The target is the RNA-binding protein KhpA.

Target sequence: MAEHKDKEFVETIVQAIVSHPEDVKVERTVDEMGVLLTLHINQADMGYVIGRQGQTARSIRTLLKIVGAKNNARVNLKIYEPEGSMRPPRREDRREDTDTSVVDDLKI

Starting antibody Fv, numbered sequentially along each chain: VH: QVQLVQSGAEVKKPGASVKVSCKASGYTFTEFWMHWVRQAPGQGLEWMGYIDPEDGETKYNEKFRGKATMTSDTSASTAYMELSSLRSDDTAVYYCARGHYKDYVFFYWGQGTTVTVSS VL: DIVMTQSPSTLSASVGDRVTITCKASQDVLIDLAWYQQKPGKAPKLLISDAKFLASGVPSRFSGSGSGTEFTLTISSLQPDDFATYFCQQYLRLPPTFGQGTKLEIK

Predicted complex (target, then binder):
Amino acid sequence: MAEHKDKEFVETIVQAIVSHPEDVKVERTVDEMGVLLTLHINQADMGYVIGRQGQTARSIRTLLKIVGAKNNARVNLKIYEPEGSMRPPRREDRREDTDTSVVDDLKI
Amino acid sequence: QVQLVQSGAEVKKPGASVKVSCKASGYTFTEFWMHWVRQAPGQGLEWMGYIDPEDGETKYNEKFRGKATMTSDTSASTAYMELSSLRSDDTAVYYCARGHYKDYVFFYWGQGTTVTVSS
Amino acid sequence: DIVMTQSPSTLSASVGDRVTITCKASQDVLIDLAWYQQKPGKAPKLLISDAKFLASGVPSRFSGSGSGTEFTLTISSLQPDDFATYFCQQYLRLPPTFGQGTKLEIK
């Protein structure tokens, strides 16, 4: 089929929550592990899309998997970070600050 | 084709340490997390944690915090897991495993490294 | 931790049989459920991810279904190569956890 509901879903929901919806681009690739959607956004919007402790990104990923399954695709989401960009080396774990959080705060 | 080749079996005494290696090939080593999974004899599987070779970030199952230390050498495309203060209940097969991008589903597995701890 | 409970623990069946293995999660895991096959002395092999998607190279006689807290793995016509131990795994919440396994034996 020509349309990709998984890609359209991510584009729609991300465009609705960012300040620069015109910069939202989604690349769709398929490999032996399934569909990978690579999301490109304006750097200024990164915080909105990821959210505190990655909560927003995890929510988008959860919804996306359901949309994918409904359309017979196993879908994963990658949020593109600019070339050469690396997170600072992890210093000390800050778990004491996340007493109420879902400890399921794995990175997106 | 993706391959994960682990170091050979180890026999250790209680109190020793062991370092298991997992050499990756067939893909860009820094692009994917490397996970470690334990299987005690006749038992099920337990996720131990991962390392992100890109920046060295690790995440541990709390059960293994302080027991396991995960590192990597990007120039050798090799992940390592060190187990300290070995006890007899650390006897298990230890697997490295890789999933999709930042995923917890394991599409590729090493052959396993048997660690036996006996007095 | 989310406890994954498989049933039965051991299943005896003959070549050509249809077999079903059940996995129950102690909490809702949505569709974040995988199935693995393991033969003695070998690493696990992924069969199914996201509850129903066959991994590359896995025969179509394998299928998965379910969501939430109950999942099934079905082998529609058992082959000699299918005698192994099967594990389910949830990965919605950390730590990802595995079921205790179901050993499928020749009757």
């Amino acid at each position: 089929m020509a349309e990709h509901k998984d890609k359209e879903f991510v584009e729609t929901i991300v465009q609705a929550i960012v300040s620069h919806p015109e910069d939202v681009k989604v690349e769709r690739t398929v490999d032996e592990m399934g569909v990978l959607l690579t999301l490109h956004i304006n750097q200024a919007d990164m915080g909105y899309v990821i959210g505190r402790q990655g909560q927003t990104a995890r929510s988008i990923r959860t919804l996306l998997k359901i949309v994918g399954a409904k359309n017979n695709a196993r879908v994963n989401l990658k949020i593109y970070e600019p070339e050469g960009s690396m997170r600072p080396p992890r210093r000390e774990d800050r778990r004491e600050d996340t007493d109420t959080s879902v400890v399921d705060d794995l990175k997106i | 084709q993706v391959q994960l080749v682990q170091s050979g079996a180890e026999v250790k005494k209680p109190g020793a340490s062991v370092k298991v290696s997992c050499k990756a090939s067939g893909y860009t080593f820094t692009e994917f997390w490397m996970h470690w999974v334990r299987q005690a004899p006749g038992q099920g599987l337990e996720w131990m944690g991962y390392i992100d070779p890109e920046d060295g970030e690790t995440k541990y199952n709390e059960k293994f915090r302080g027991k396991a230390t995960m590192t990597s050498d990007t120039s050798a495309s090799t992940a390592y897991m060190e187990l300290s203060s070995l006890r007899s209940d650390d006897t298990a097969v230890y697997y490295c495993a890789r999933g999709h991008y930042k995923d917890y589903v394991f599409f590729y597995w090493g052959q396993g490294t048997t660690v036996t701890v006996s007095s | 931790d989310i406890v994954m409970t498989q049933s039965p623990s051991t299943l005896s069946a003959s070549v050509g049989d249809r077999v079903t293995i059940t996995c129950k999660a102690s909490q809702d895991v949505l569709i974040d459920l995988a199935w693995y096959q393991q033969k003695p002395g070998k690493a696990p092999k992924l069969l199914i991810s996201d509850a129903k998607f066959l991994a590359s190279g896995v025969p179509s006689r394998f299928s998965g279904s379910g969501s939430g807290t109950e999942f099934t793995l079905t082998i529609s016509s058992l082959q000699p190569d299918d005698f192994a131990t099967y594990f389910c795994q949830q990965y919605l919440r950390l730590p990802p956890t595995f079921g205790q396994g179901t050993k499928l034996e020749i009757k």

Every structure and outcome here reflects a computer's prediction of the interface, and none is a laboratory measurement.

## Round 1: Heavy positions 100 and 104

We begin with H:His100Glu + H:Tyr104Trp, both in CDR-H3 (H: and L: mark the heavy and light chains, and target residues have no prefix). H:His100 rests against Met33 and Leu36 and hydrogen-bonds to Asn76, while H:Tyr104 has no lasting contact with KhpA.

The pair is predicted to destabilize the complex severely, so the starting design remains the parent sequence, the best so far and the basis for the next round. No reliable binding arrangement emerges, and we cannot tell which mutation is responsible.

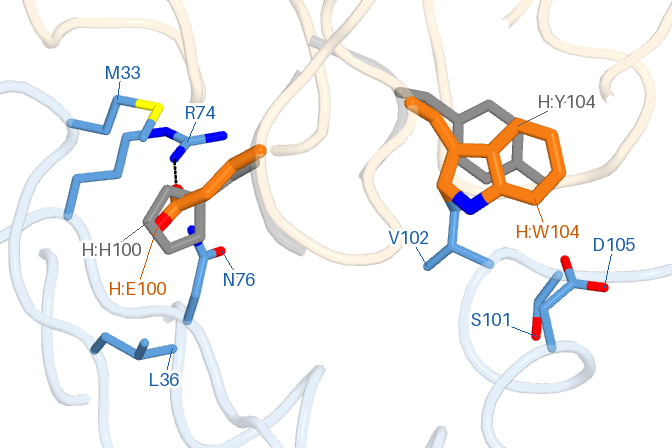
H:His100Glu + H:Tyr104Trp near Met33, Leu36, Arg74 and Asn76, with old side chains gray, new ones orange and target residues blue. Only one of the repeated predictions is pictured each time, with dashes for its possible hydrogen bonds; the text counts only contacts that most of the models share.

## Round 2: Light position 53

L:Phe53Tyr adds a hydroxyl to a CDR-L2 ring that lies across Ala69, Asn72, Ala73 and Arg74.

This is predicted to be highly damaging and is dropped. The new contacts are uncertain, but a plausible inference is that the patch accommodates a polar group poorly, since burying one without a hydrogen-bond partner is costly.

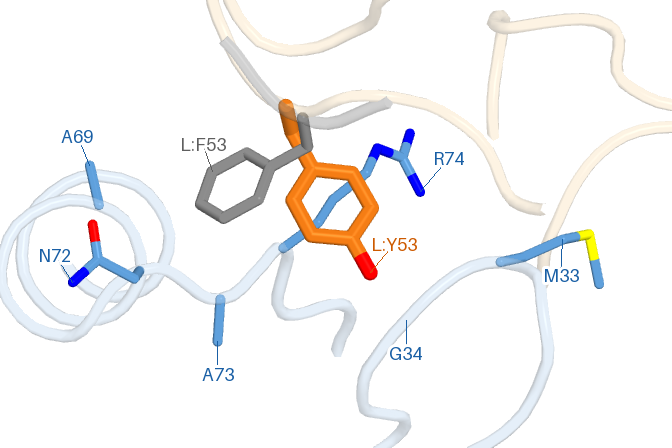
L:Phe53Tyr beside Ala69, Asn72, Ala73 and Arg74.

## Round 3: Light position 52

L:Lys52Thr changes the neighbouring residue, which touches Ala69 and hydrogen-bonds to its backbone.

The prediction is a sharp destabilization, and the lysine stays. The variant cannot be placed reliably on the target. Threonine is shorter and branches near the backbone, but the contacts alone do not explain so large an effect.

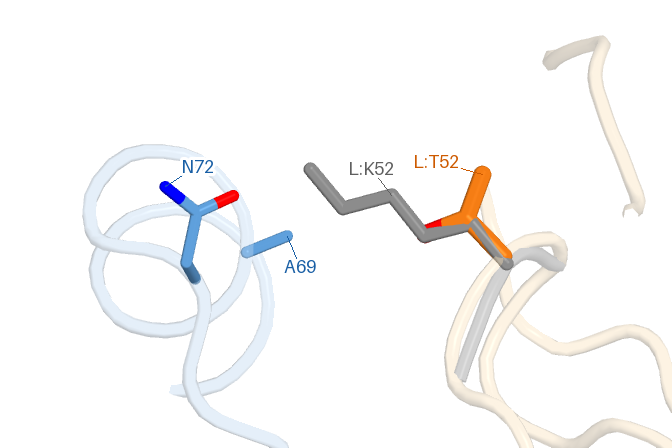
L:Lys52Thr overlaid on the parent pose, with Ala69 and Asn72.

## Round 4: Two aspartates

H:Asp103Tyr + L:Asp50Trp exchanges two acids for aromatics. H:Asp103 in CDR-H3 forms salt bridges with Arg61 and Arg74, and L:Asp50 in CDR-L2 both touches Arg74 and pairs with its charge.

Together they are predicted to be very damaging, and neither is kept. With no dependable structure to inspect, we can only infer that bulky, neutral rings are poor substitutes for carboxylates around these arginines.

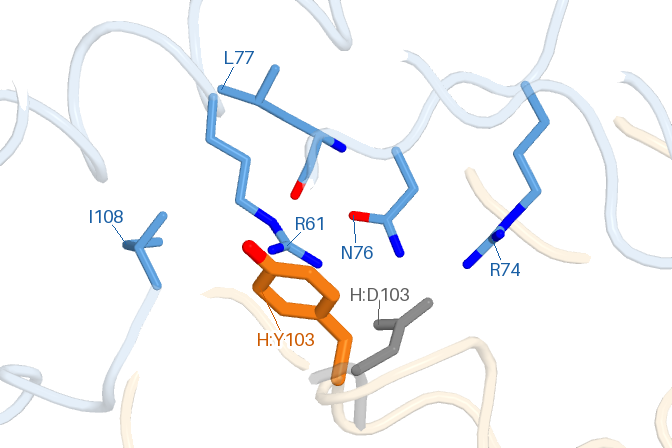
H:Asp103Tyr placed on the parent pose, near Arg61, Arg74 and Asn76.

## Round 5: Heavy position 100

H:His100Asp replaces the histidine that contacts Met33, Leu36 and Asn76.

The mutation is predicted to stabilize the complex and enters the parent sequence. The aspartate sits against Met33 and Asn76, preserves the Asn76 hydrogen bond and adds a salt bridge to Arg74. Elsewhere, H:Phe32 meets Met33 and L:Ser56 eases away from Glu32. The new charge pair probably outweighs the lost Leu36 contact, although round 1 cautions that not every acid may serve here.

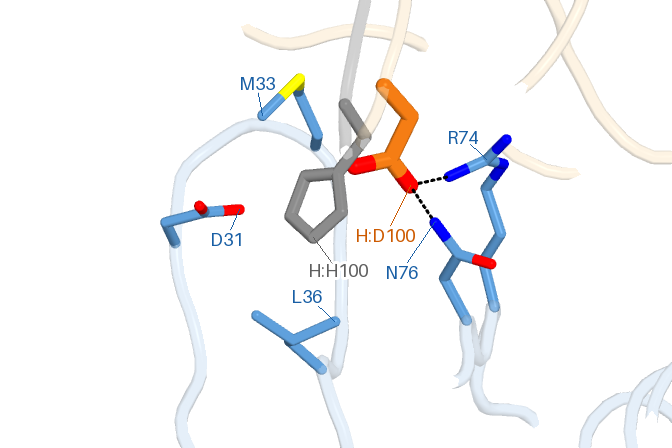
H:His100Asp among Met33, Leu36, Arg74 and Asn76.

## Round 6: Heavy 33 and light 32

H:Trp33Gln + L:Asp32Leu alters the first CDR of each chain. H:Trp33 has no consistent target partner, whereas L:Asp32 forms a salt bridge with Lys65.

The combination is predicted to be advantageous, and both mutations are carried forward. The antibody shifts on the target, with L:Leu32 lying against Lys65 and L:Ile31 drawing back from it. H:Gln33 likewise finds no steady partner. Leucine may suit the hydrocarbon stem of the lysine, but an indirect contribution from the glutamine cannot be excluded.

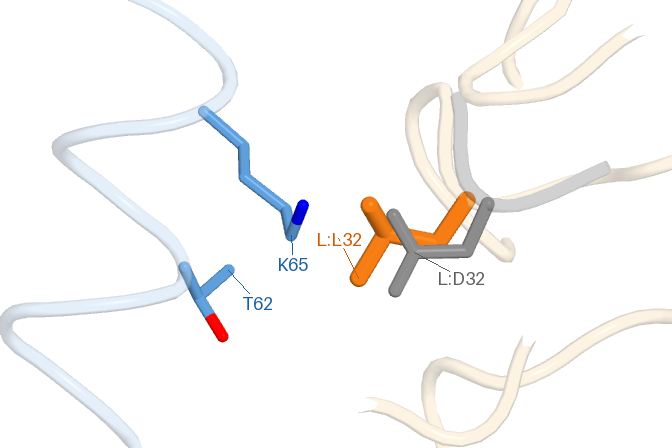
L:Asp32Leu next to Thr62 and Lys65.

## Round 7: Position 32 in each chain

In H:Phe32Met + L:Leu32Thr, the outgoing phenylalanine touches Met33 and the outgoing leucine touches Lys65.

Both are predicted to be tolerated as a pair, with no real gain, so the parent sequence stands. In a shifted arrangement, H:Met32 only grazes Met33, L:Thr32 holds the Lys65 contact and L:Ile31 returns to that lysine. Small losses and gains may cancel.

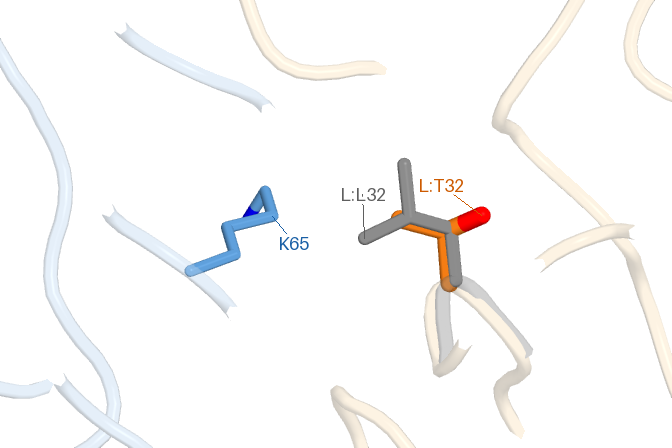
L:Leu32Thr at Lys65, with the parent overlaid on the new pose.

## Round 8: Heavy positions 32 and 100

H:Phe32Tyr + H:Asp100Glu changes two residues that meet Met33. The aspartate also bonds to Arg74 and Asn76.

A large destabilization is predicted, and the pair is set aside without a trustworthy structure. Either the added hydroxyl or the longer acid could disturb the fit around Met33, and this round cannot separate them.

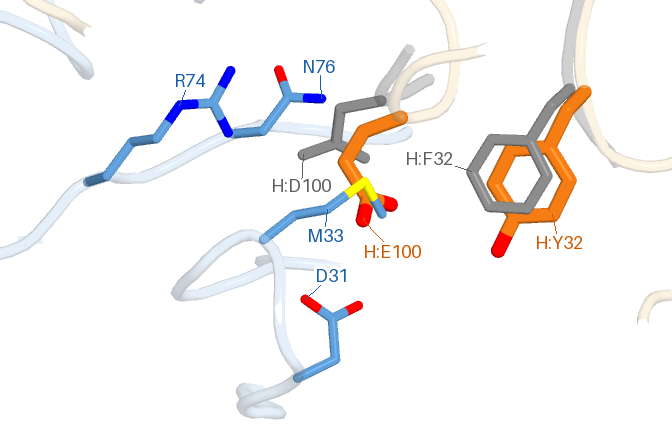
H:Phe32Tyr + H:Asp100Glu superimposed on the parent pose, around Met33, Arg74 and Asn76.

## Round 9: Light positions 50 and 93

L:Asp50Gln + L:Arg93Gln removes two charges. L:Asp50 now forms salt bridges with both Lys65 and Arg74, while L:Arg93 in CDR-L3 only brushes Arg58.

The variant is predicted to be severely damaging and goes no further. Its contacts are unresolved. Loss of the acid is the likelier cause, because a neutral amide cannot replace two salt bridges, though that mutation is not tested alone.

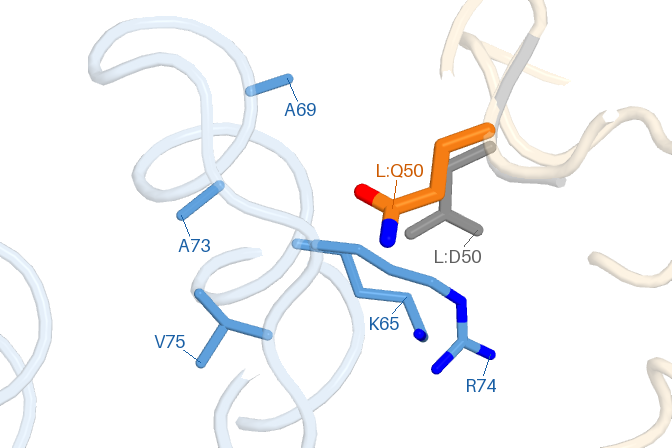
L:Asp50Gln set on the parent pose, with Lys65, Ala69 and Arg74.

## Round 10: Light position 92

L:Leu92Arg changes a CDR-L3 residue whose backbone hydrogen-bonds to Arg58.

Arginine is predicted to destabilize the complex greatly, so leucine remains. No clear binding mode survives. A backbone bond need not depend on the side chain, so the trouble may instead be a long, positive group near the helix carrying Arg58, Arg61 and Lys65.

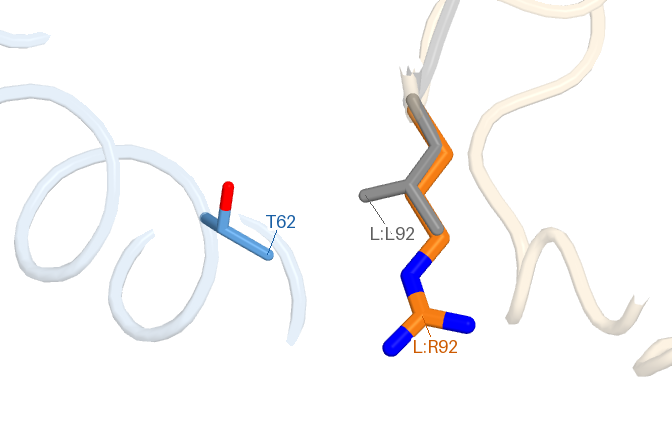
L:Leu92Arg overlaid on the parent pose, near Thr62.

## Round 11: Light positions 52 and 56

L:Lys52Ile + L:Ser56His falls within CDR-L2. The lysine touches Ala69 and hydrogen-bonds to its backbone and to Asn72, while the serine scarcely reaches Glu32.

Predicted stability is about unchanged, and the parent sequence is retained. L:Ile52 has no persistent contact, but L:His56 rests on Glu32, H:Tyr101 gains Leu77 and H:Lys102 settles against Arg61. These additions may offset the loss. The lysine's hydrogen bonds are thus dispensable in this setting, despite the result with threonine in round 3.

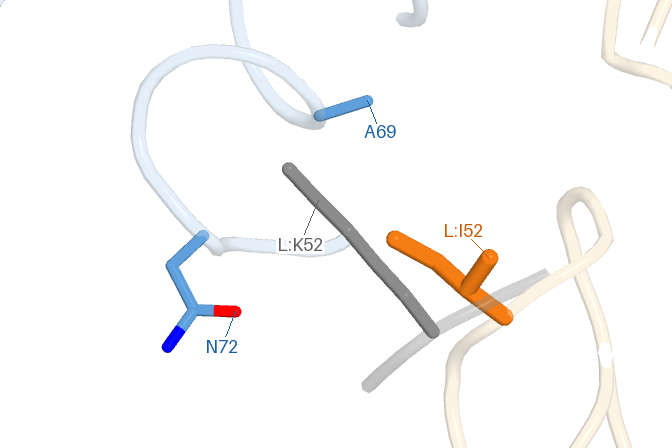
L:Lys52Ile with Ala69 and Asn72.

## Round 12: Heavy 101 and light 30

Next comes H:Tyr101Arg + L:Leu30Phe. The tyrosine leans on Lys78 and makes a backbone hydrogen bond to Asn76, and the CDR-L1 leucine skims Thr62 and Ile66.

This pair is predicted to be tolerated without advantage and is not adopted. H:Arg101 keeps the backbone bond and touches Leu36 and Lys78, L:Phe30 sits more fully on Thr62 and Ile66, and H:Lys102 meets Arg61. Repulsion between the new arginine and Lys78 may cancel the extra packing.

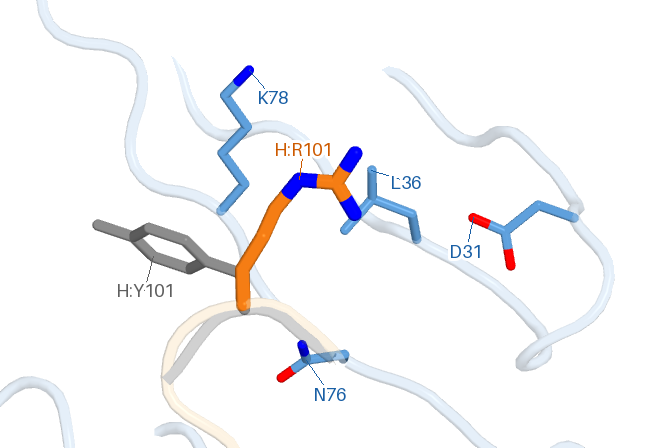
H:Tyr101Arg near Leu36, Asn76 and Lys78, with the parent superimposed on the new pose.

## Round 13: The acid at heavy 100

H:Asp100Glu, now alone, adds one methylene to the side chain that engages Met33, Arg74 and Asn76.

The change is predicted to be highly damaging, and aspartate is kept. Although the glutamate's contacts cannot be assigned, its charge is the same, which points to geometry. The shorter acid probably fits between Arg74 and Asn76 where the longer one cannot. This could also account for rounds 1 and 8, without clearing their other mutations.

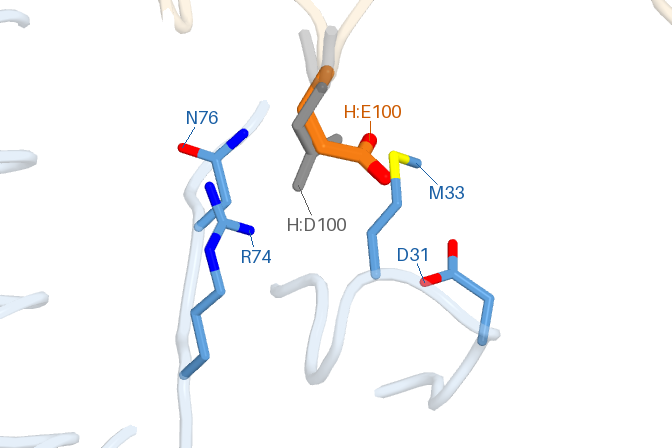
H:Asp100Glu placed on the parent pose, beside Met33, Arg74 and Asn76.

## Round 14: Light positions 31 and 53

L:Ile31Gln + L:Phe53Asp makes two nonpolar positions polar. The isoleucine lightly touches Lys65, Ile66 and Ala69, and the phenylalanine covers Ala69 and Asn72 through Arg74.

The complex is predicted to be much less stable, so both mutations are discarded. There is no credible pose to examine, but together with round 2 the result suggests that L:53 needs a nonpolar surface.

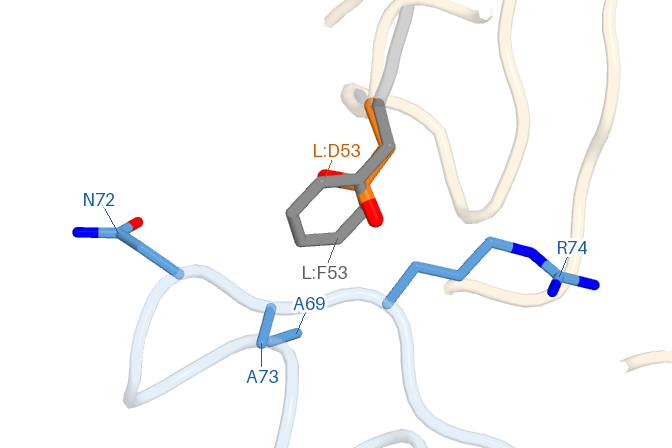
L:Phe53Asp set on the parent pose, facing Ala69, Asn72, Ala73 and Arg74.

## Round 15: Heavy positions 98 and 101

H:Arg98Tyr + H:Tyr101Arg swaps two side chains in CDR-H3. H:Arg98 has marginal contact with Met33, and H:Tyr101 engages Asn76 and Lys78.

The swap is predicted to be roughly neutral, leaving the parent sequence in place. H:Tyr98 and H:Tyr108 close onto Met33, H:Lys102 onto Arg61 and L:Asp50 onto Lys65, while L:Lys52 loses its bond to Asn72. H:Arg101 keeps both of the tyrosine's contacts but again brings positive charge near Lys78. The position probably accepts either residue because its hydrogen bond uses the backbone.

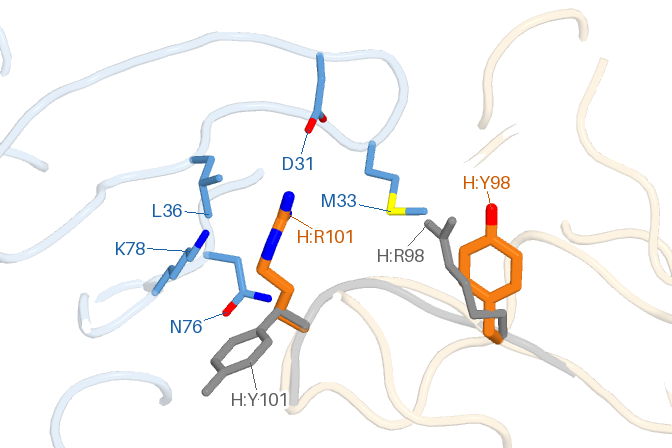
H:Arg98Tyr + H:Tyr101Arg near Met33, Asn76 and Lys78, with the parent overlaid on the new pose.

## Round 16: Light positions 56 and 93

L:Ser56Gln + L:Arg93Thr replaces two residues with only glancing contacts, to Glu32 and Arg58 respectively.

The pair is predicted to stabilize the complex, and the variant becomes the parent sequence. The antibody repositions, L:Gln56 lies against Glu32 and H:Tyr101 picks up Leu77, while L:Thr93 still hardly reaches Arg58. Longer reach at L:56 or less positive charge near Arg58 may help, but neither can be credited separately.

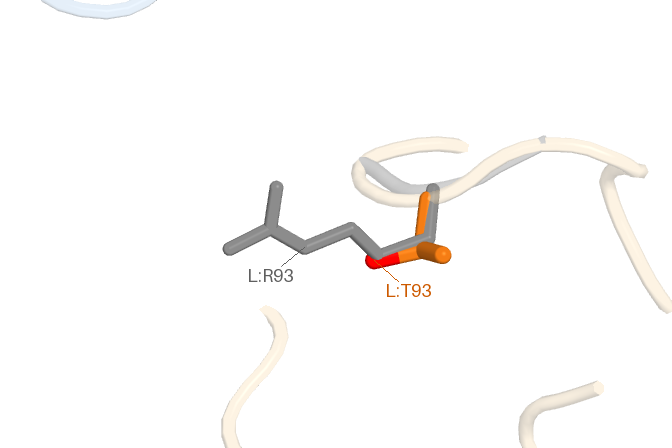
L:Arg93Thr with the parent overlaid on the new pose and no target residue close enough to draw.

## Round 17: Light positions 49 and 50

L:Ser49Phe + L:Asp50Pro changes a framework serine that hydrogen-bonds to Arg74 and the aspartate that bridges Lys65 and Arg74.

These mutations are predicted to be very damaging and are not kept. The resulting pose is uncertain. Neither new side chain can supply the old polar bonds, and proline may also distort the loop.

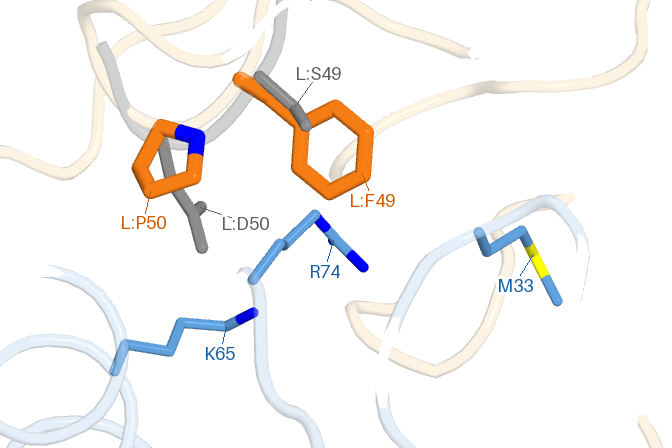
L:Ser49Phe + L:Asp50Pro superimposed on the parent pose, with Met33, Lys65 and Arg74.

## What KhpA favors in a binder

The best design is the one from round 16, carrying H:Trp33Gln + H:His100Asp + L:Asp32Leu + L:Ser56Gln + L:Arg93Thr. Its interface is modelled with confidence, and its complex is predicted to be far more stable than the starting one.

Final sequence: VH: QVQLVQSGAEVKKPGASVKVSCKASGYTFTEFQMHWVRQAPGQGLEWMGYIDPEDGETKYNEKFRGKATMTSDTSASTAYMELSSLRSDDTAVYYCARGDYKDYVFFYWGQGTTVTVSS VL: DIVMTQSPSTLSASVGDRVTITCKASQDVLILLAWYQQKPGKAPKLLISDAKFLAQGVPSRFSGSGSGTEFTLTISSLQPDDFATYFCQQYLTLPPTFGQGTKLEIK

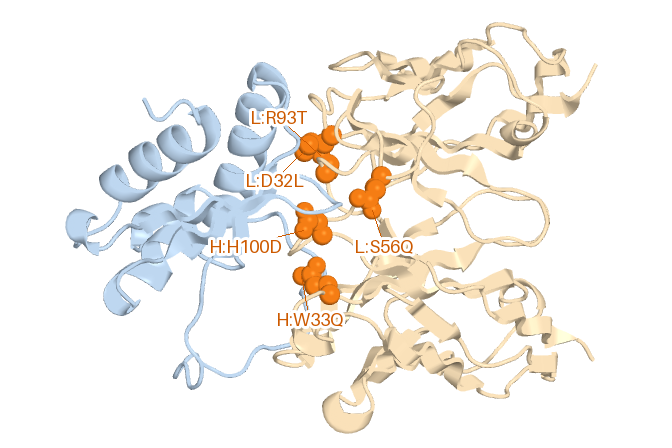
The final complex, with KhpA pale blue, the antibody pale orange and side chains that differ from the start as orange spheres.

The predictions favor short acids around Arg74. H:Asp100, H:Asp103 and L:Asp50 all pair with it, the latter two also reach Lys65, and L:Ser49 adds a hydrogen bond. The evidence is cleanest at H:100, where single mutations put aspartate ahead of histidine and far ahead of glutamate.

Aromatic packing surrounds these charges in the favored model. L:Phe53 covers the patch from Ala69 to Arg74, H:Phe107 touches Met33 and Arg74, and H:Phe32 meets Met33. H:Tyr101 holds Asn76 through its backbone, L:Leu92 does the same for Arg58, and H:Tyr108 hydrogen-bonds to Glu32.

Other positions appear more flexible, at least in the combinations tried: leucine or threonine at L:32, glutamine or histidine against Glu32 at L:56, and tyrosine or arginine at H:101. The predictions argue against lengthening H:Asp100, adding polarity at L:53, or placing threonine at L:52 or arginine at L:92. They also favor keeping L:Asp50 and H:Asp103, since every pair of mutations that removes either is predicted to be severely damaging.